Client: The target is a bacterial type II toxin-antitoxin system HicA family toxin: MSSLPAVTGQRLIKALRKIGFEVIRKKGSHNFLQHPDGRCTVVPVHSGETIGRGLLAQIIRDCETSVEEIKRLL

The starting nanobody is: QLQLVESGGGLVQAGGSLRLSCTASGSAFIMGWFRQGPGKEREFVASITSDGFATYYADSVKGRFTISRDNAKNTLYLQMNSLKSEDTAVYYCAAVNFDSSFRKSDHWGKGTRVTVSS

Co-folded model of the target and the binder:
């Protein structure tokens, strides 16, 4: 089991786009992403800040992906 | 405890039109439609954000279906045109909220049946 990476919101969004997610709405720092099959999540983007471990785990669950897959796409 | 109630399903001939409605007991960030055809897994149909600005459609329905919402009535609509037999399914209203900790909550209606006859 791989440890969670230290990743910014912007890098995470870029990785999620590679597996089909697109930003469908922004509200402040919150970027709402959705996949053509309906999966969705929210990713906050703050300049220079990495996403907290708990939130990153939630985003991975929302997207039904894995830490290993996300690391390959960063 | 967001509750969603669908209506408007029925029997329609291929090439016809049907409008589905979903009344929600409260507001939601994202509302949408999923469907489950005979022997198939539930699939995404369309979604719309709370302000109605962003819409998204599955490729199979793009150009034929239109999602909309009336926030004053907490009602979601799906206008289905040029219906095909492949559109036969139980259509589920769905809603997604995010709390202050960005936890997603998913809410589902009981579904409304659409049958498209050839």
């Amino acid at each position: 089991m791989s440890s969670l990476p230290a990743v910014t919101g912007q890098r995470l969004i870029k990785a999620l786009r590679k597996i089909g997610f697109e930003v469908i709405r922004k509200k402040g720092s919150h970027n709402f992403l959705q996949h053509p099959d309906g999966r969705c999540t929210v990713v906050p983007v703050h300049s220079g800040e990495t996403i907290g471990r708990g939130l990153l785990a939630q985003i991975i669950r929302d997207c039904e992906t894995s830490v290993e897959e996300i690391k390959r796409l960063l | 405890q967001l509750q969603l109630v669908e209506s408007g399903g029925g029997l329609v001939q291929a090439g016809g039109s049907l409008r589905l409605s979903c009344t929600a007991s409260g507001s939601a960030f994202i509302m949408g439609w999923f469907r489950q055809g005979p022997g198939k897994e539930r699939e995404f149909v369309a979604s719309i954000t709370s302000d109605g600005f962003a819409t998204y459609y599955a490729d199979s329905v793009k150009g034929r279906f239109t999602i909309s919402r009336d926030n004053a009535k907490n009602t979601l609509y799906l206008q289905m045109n040029s219906l095909k037999s492949e559109d036969t399914a139980v259509y589920y209203c769905a809603a997604v909220n995010f709390d202050s900790s960005f936890r997603k909550s998913d809410h589902w209606g009981k579904g409304t049946r659409v049958t498209v006859s050839s």

Consultant: Every structure and binding effect here is a computer prediction, not a measurement.

Client: Numbering each chain sequentially, what does the binder mutation D106I do?

Consultant: It scores above the start and is carried forward. Neither side chain has a lasting contact with the target, but binder F98 now meets target C40, and binder S101 gains a backbone hydrogen bond to target Q58. The benefit may be indirect, perhaps through a shift in the binder's loop.

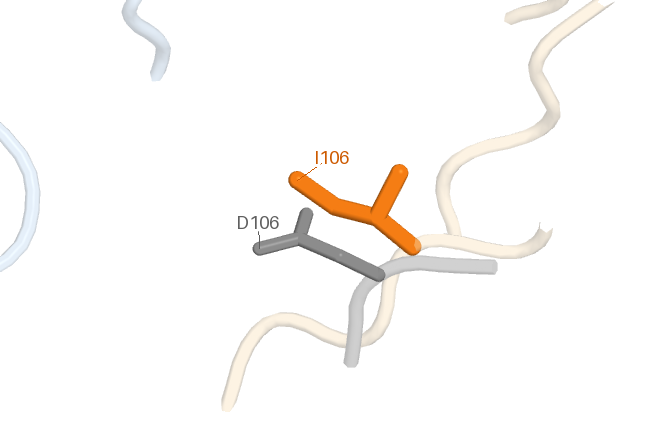
D106I, with the old side chain gray and the new one orange; target residues, blue in close-ups, are too distant to appear. Here and below, any dashes link polar atoms that lie close in one sampled model; the description keeps to bonds found in a majority of the models.

Client: What about F102G?

Consultant: Predicted binding is weaker than with D106I alone. The phenylalanine lies against target H30, V42, P44 and L55. Glycine keeps the backbone hydrogen bond to target Q58 but has no side chain to cover this largely nonpolar patch, which probably explains the loss.

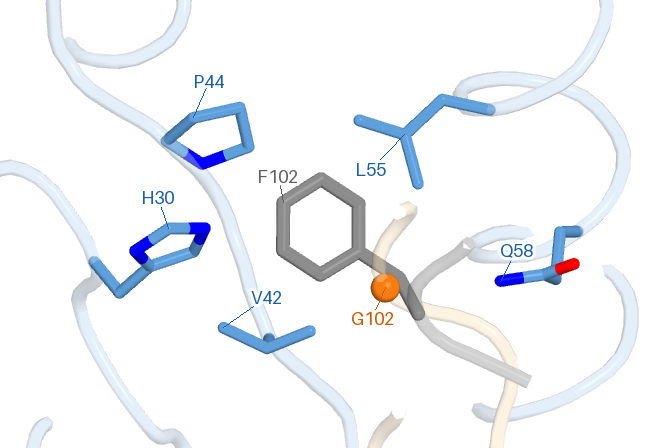
F102G beside target H30, V42, P44, L55 and Q58.

Client: How does D51M fare?

Consultant: It scores below the best design so far. The aspartate forms a salt bridge with R25 on a target strand. Uncharged methionine cannot replace that pairing and finds no other stable partner.

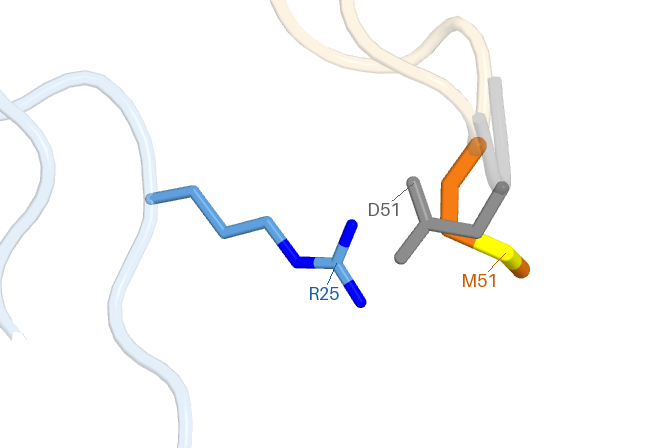
D51M with target R25.

Client: And K104H?

Consultant: This mutation is predicted to diminish binding sharply. The lysine donates a hydrogen bond to the backbone of target C40 and rests against target D62, in a helix. Histidine is shorter and mostly neutral, so it may manage neither, though the variant has no reliable modelled placement to confirm that.

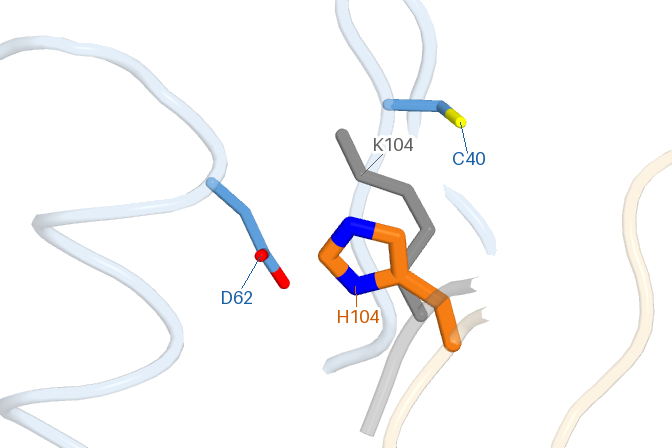
K104H laid onto the earlier design's pose, with target C40 and D62.

Client: What happens with F29I?

Consultant: It scores about level with the best design so far and is not adopted. Phenylalanine touches target R25 and F32, while isoleucine reaches only F32. Elsewhere, binder K104 gains a salt bridge with target D62. The ring seems dispensable here, or its loss may be offset.

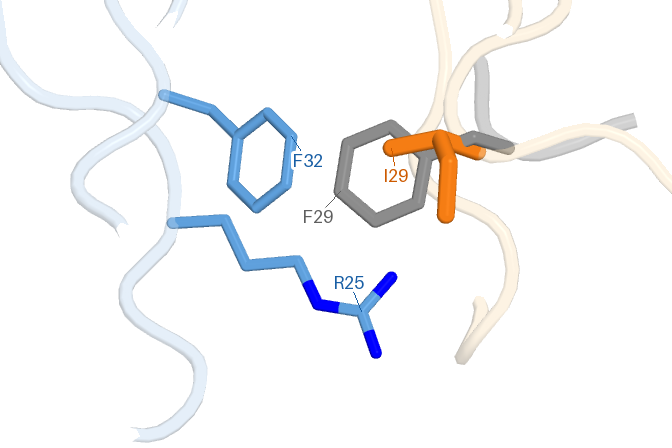
F29I next to target R25 and F32.

Client: What does D51S do?

Consultant: Predicted binding is weaker. The salt bridge to target R25 disappears, and serine makes no consistent contact in its place. Being small and polar is apparently no substitute for a negative charge.

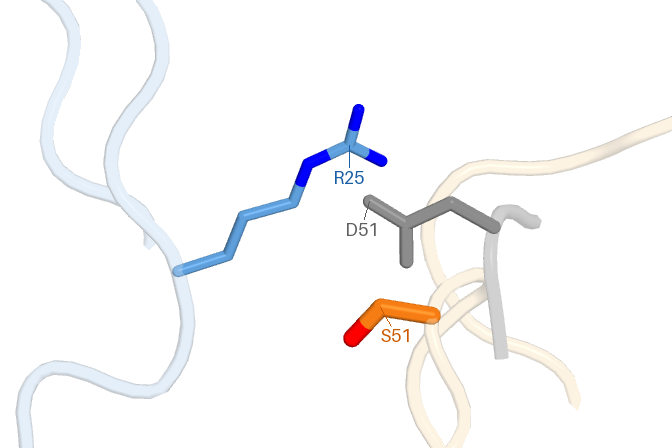
D51S with target R25.

Client: How about V96W?

Consultant: The variant scores below the best design so far. Both side chains touch target C40, but with tryptophan present, binder F98 loses its own contact with that cysteine. The bulky ring may disturb the packing around it.

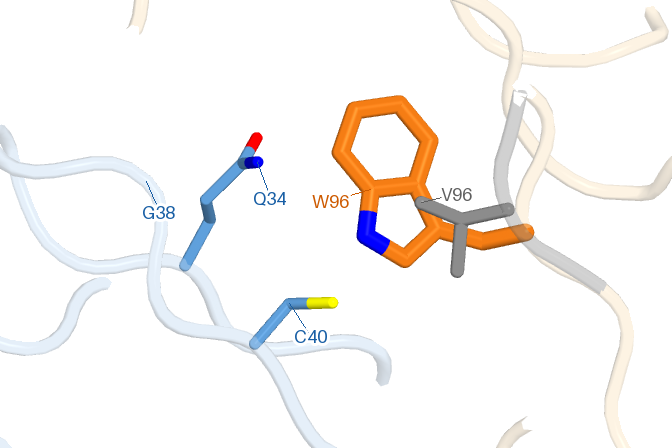
V96W beside target Q34, G38 and C40.

Client: And F98I?

Consultant: Predicted binding is far weaker. The phenylalanine spreads across the target's strands, touching F32, C40, T41 and V42. A smaller, branched side chain probably cannot cover that surface as a flat ring does, but the variant's position on the target is too uncertain to assign new contacts.

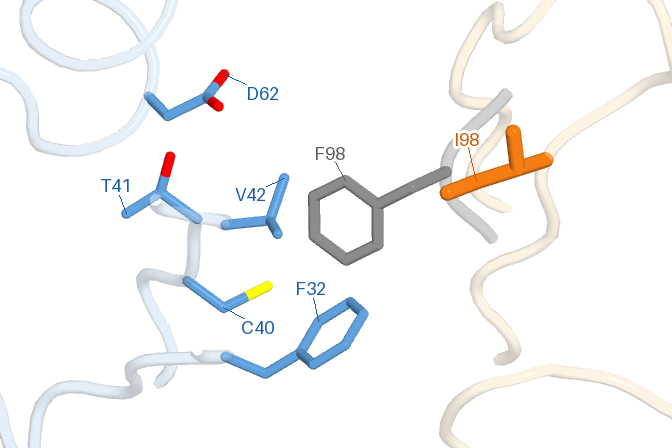
F98I laid onto the earlier design's pose, with target F32, C40, T41, V42 and D62.

Client: Where does K104T land?

Consultant: It scores far below the best design so far, and no dependable arrangement of the complex emerges. Threonine can form hydrogen bonds, but it is probably too short to reach the backbone of target C40 as lysine does, and it offers no charge to target D62.

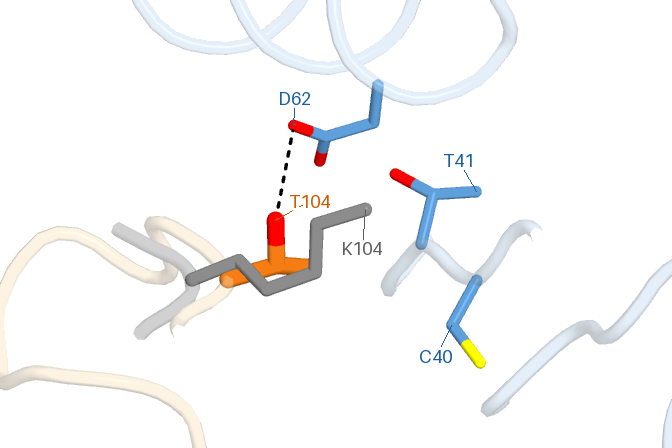
K104T with target C40, T41 and D62.

Client: What about K104V?

Consultant: It too is predicted to diminish binding greatly, again leaving the binding geometry unresolved. Valine's side chain cannot donate lysine's hydrogen bond to target C40. Histidine, threonine and valine together suggest that this site needs a long side chain with a positive tip.

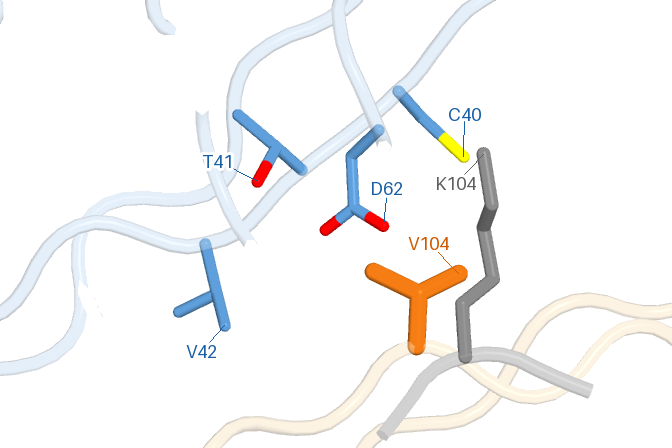
K104V with target C40, T41, V42 and D62.

Client: What is the effect of S50D?

Consultant: Predicted binding is much stronger, making D106I+S50D the best design so far. Serine only grazes target R25, whereas aspartate forms a salt bridge with it. Arginine's broad charged group can engage more than one carboxylate, so a second acid beside binder D51 plausibly suits it. Binder F29 and A54 also gain contact with target I24, and binder K104 forms a salt bridge with target D62, although binder S101 loses its hydrogen bond to target Q58.

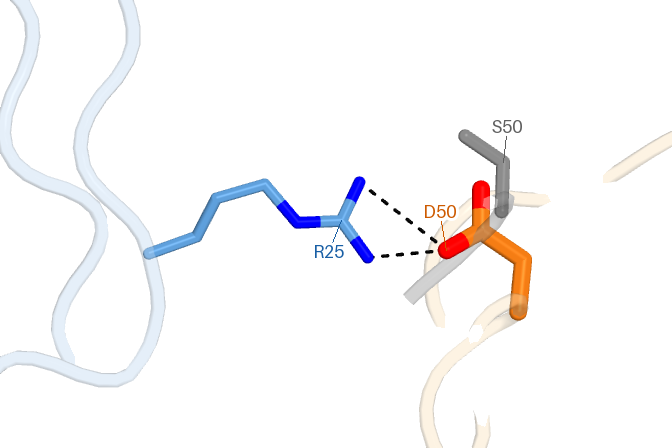
S50D with target R25.

Client: How does F53I do on that background?

Consultant: It scores below D106I+S50D. The phenylalanine just brushes target I24, and isoleucine has no persistent contact. Binder F29 also leaves I24, while it and binder D50 pick up target K27. Poorer coverage of I24 may be the cost, but these mixed changes give no clear explanation.

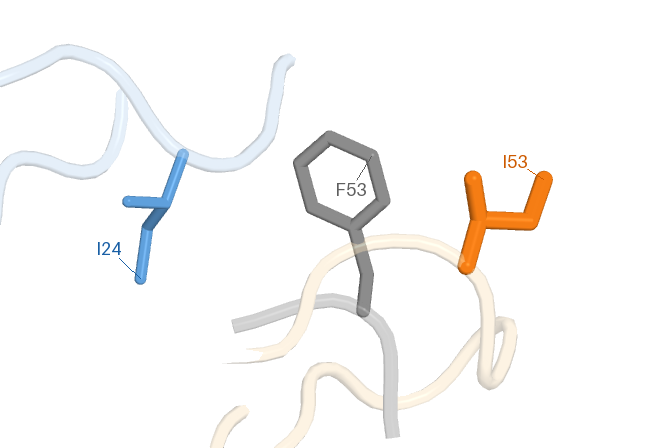
F53I near target I24.

Client: And T49S?

Consultant: This mutation is predicted to diminish binding. Threonine lightly touches target I24 and R25, and serine, a methyl group smaller, keeps only the faint contact with I24. So small a difference does not readily account for the result.

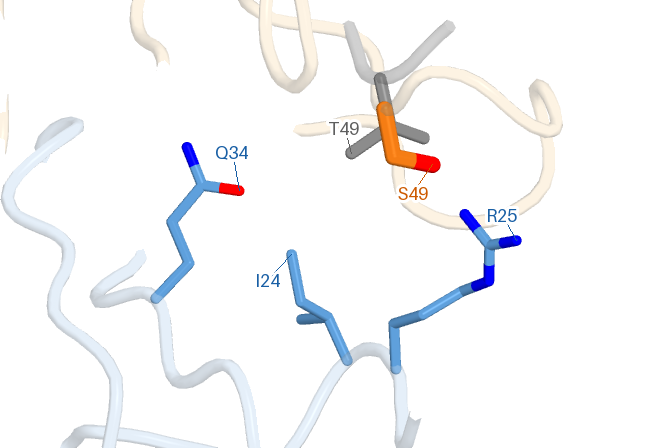
T49S with target I24, R25 and Q34.

Client: What comes of F102L?

Consultant: It is predicted to boost binding, and it joins D106I+S50D in the best design so far. Leucine keeps phenylalanine's contacts with target H30, V42, P44 and L55, along with the backbone hydrogen bond to target Q58. Binder F44 also gains contact with target P36. Considering glycine's result as well, the patch seems to want hydrophobic bulk without needing a ring, and leucine may fit its shape more comfortably.

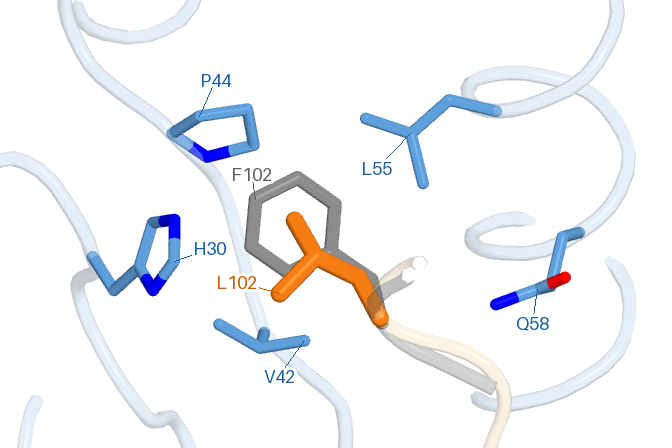
F102L beside target H30, V42, P44, L55 and Q58.

Client: How does I30S compare?

Consultant: It scores far below the best design so far. Isoleucine sits against target C40, and the small, polar serine loses that contact. Binder F44 and A54 also part from target P36 and I24, respectively, and binder R103 comes close to another positive residue, target R61. Removing this nonpolar support may unsettle the wider interface.

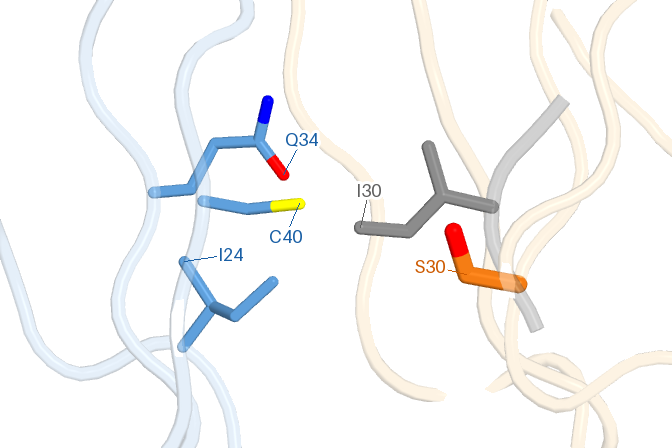
I30S with target I24, Q34 and C40.

Client: What about D51R?

Consultant: Predicted binding is weaker. The new arginine still lies against target R25, but the aspartate's salt bridge gives way to two neighbouring positive charges, which likely repel each other.

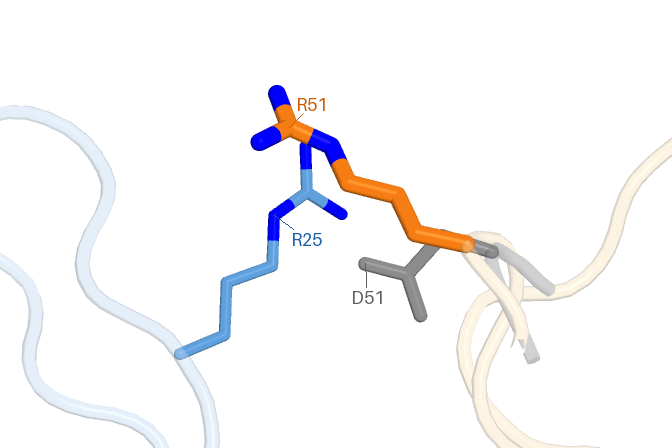
D51R with target R25.

Client: And D51A?

Consultant: This variant also scores below the best design so far. Alanine touches target R25 but cannot form the salt bridge, and a new one between binder D50 and target K27 apparently does not compensate. Methionine, serine, arginine and alanine differ widely, so the lost negative charge is their likeliest shared drawback.

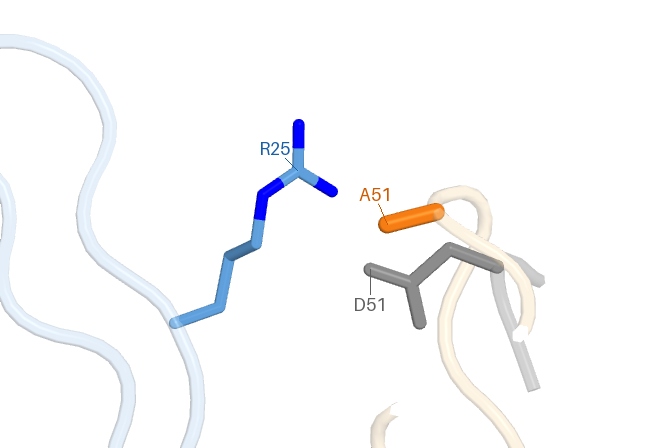
D51A with target R25.

Client: Which design is best overall?

Consultant: The one carrying S50D+F102L+D106I, which scores far above the start and has a confidently modelled interface. Its sequence is: QLQLVESGGGLVQAGGSLRLSCTASGSAFIMGWFRQGPGKEREFVASITDDGFATYYADSVKGRFTISRDNAKNTLYLQMNSLKSEDTAVYYCAAVNFDSSLRKSIHWGKGTRVTVSS

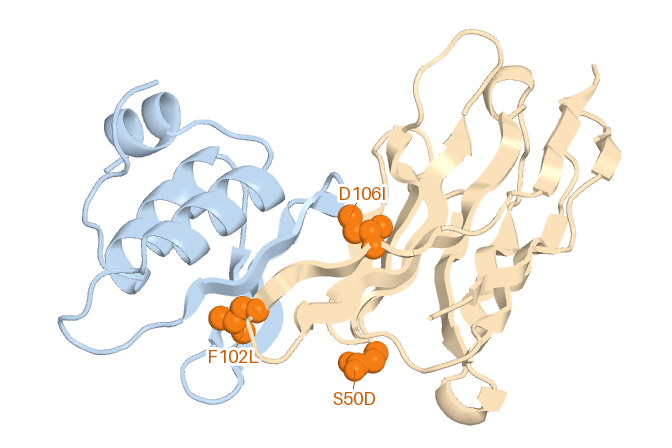
The whole final complex, with the target pale blue, the binder pale orange and the side chains of S50D+F102L+D106I as orange spheres.

Client: What does this target want from a binder?

Consultant: The predictions favor nonpolar cover for the target's strand surface around F32, C40 and V42. On the binder, that means an aromatic ring at 98, isoleucine at 30 and a compact valine at 96. The adjoining target patch of H30, P44 and L55 suits a hydrophobic residue at binder position 102, with leucine ahead of phenylalanine.

They also favor matched charges: aspartates at binder positions 50 and 51 for target R25, and lysine at 104 to reach the backbone of target C40 and pair with target D62. Binder I106, T49 and F53 are preferred to the alternatives tried despite little or no direct contact, while position 29 accepts phenylalanine or isoleucine.

The largest predicted losses come from replacing binder K104, trading the ring at 98 for isoleucine, or putting serine at 30. The predictions also argue against glycine at 102, tryptophan at 96, and a neutral or positive residue at 51.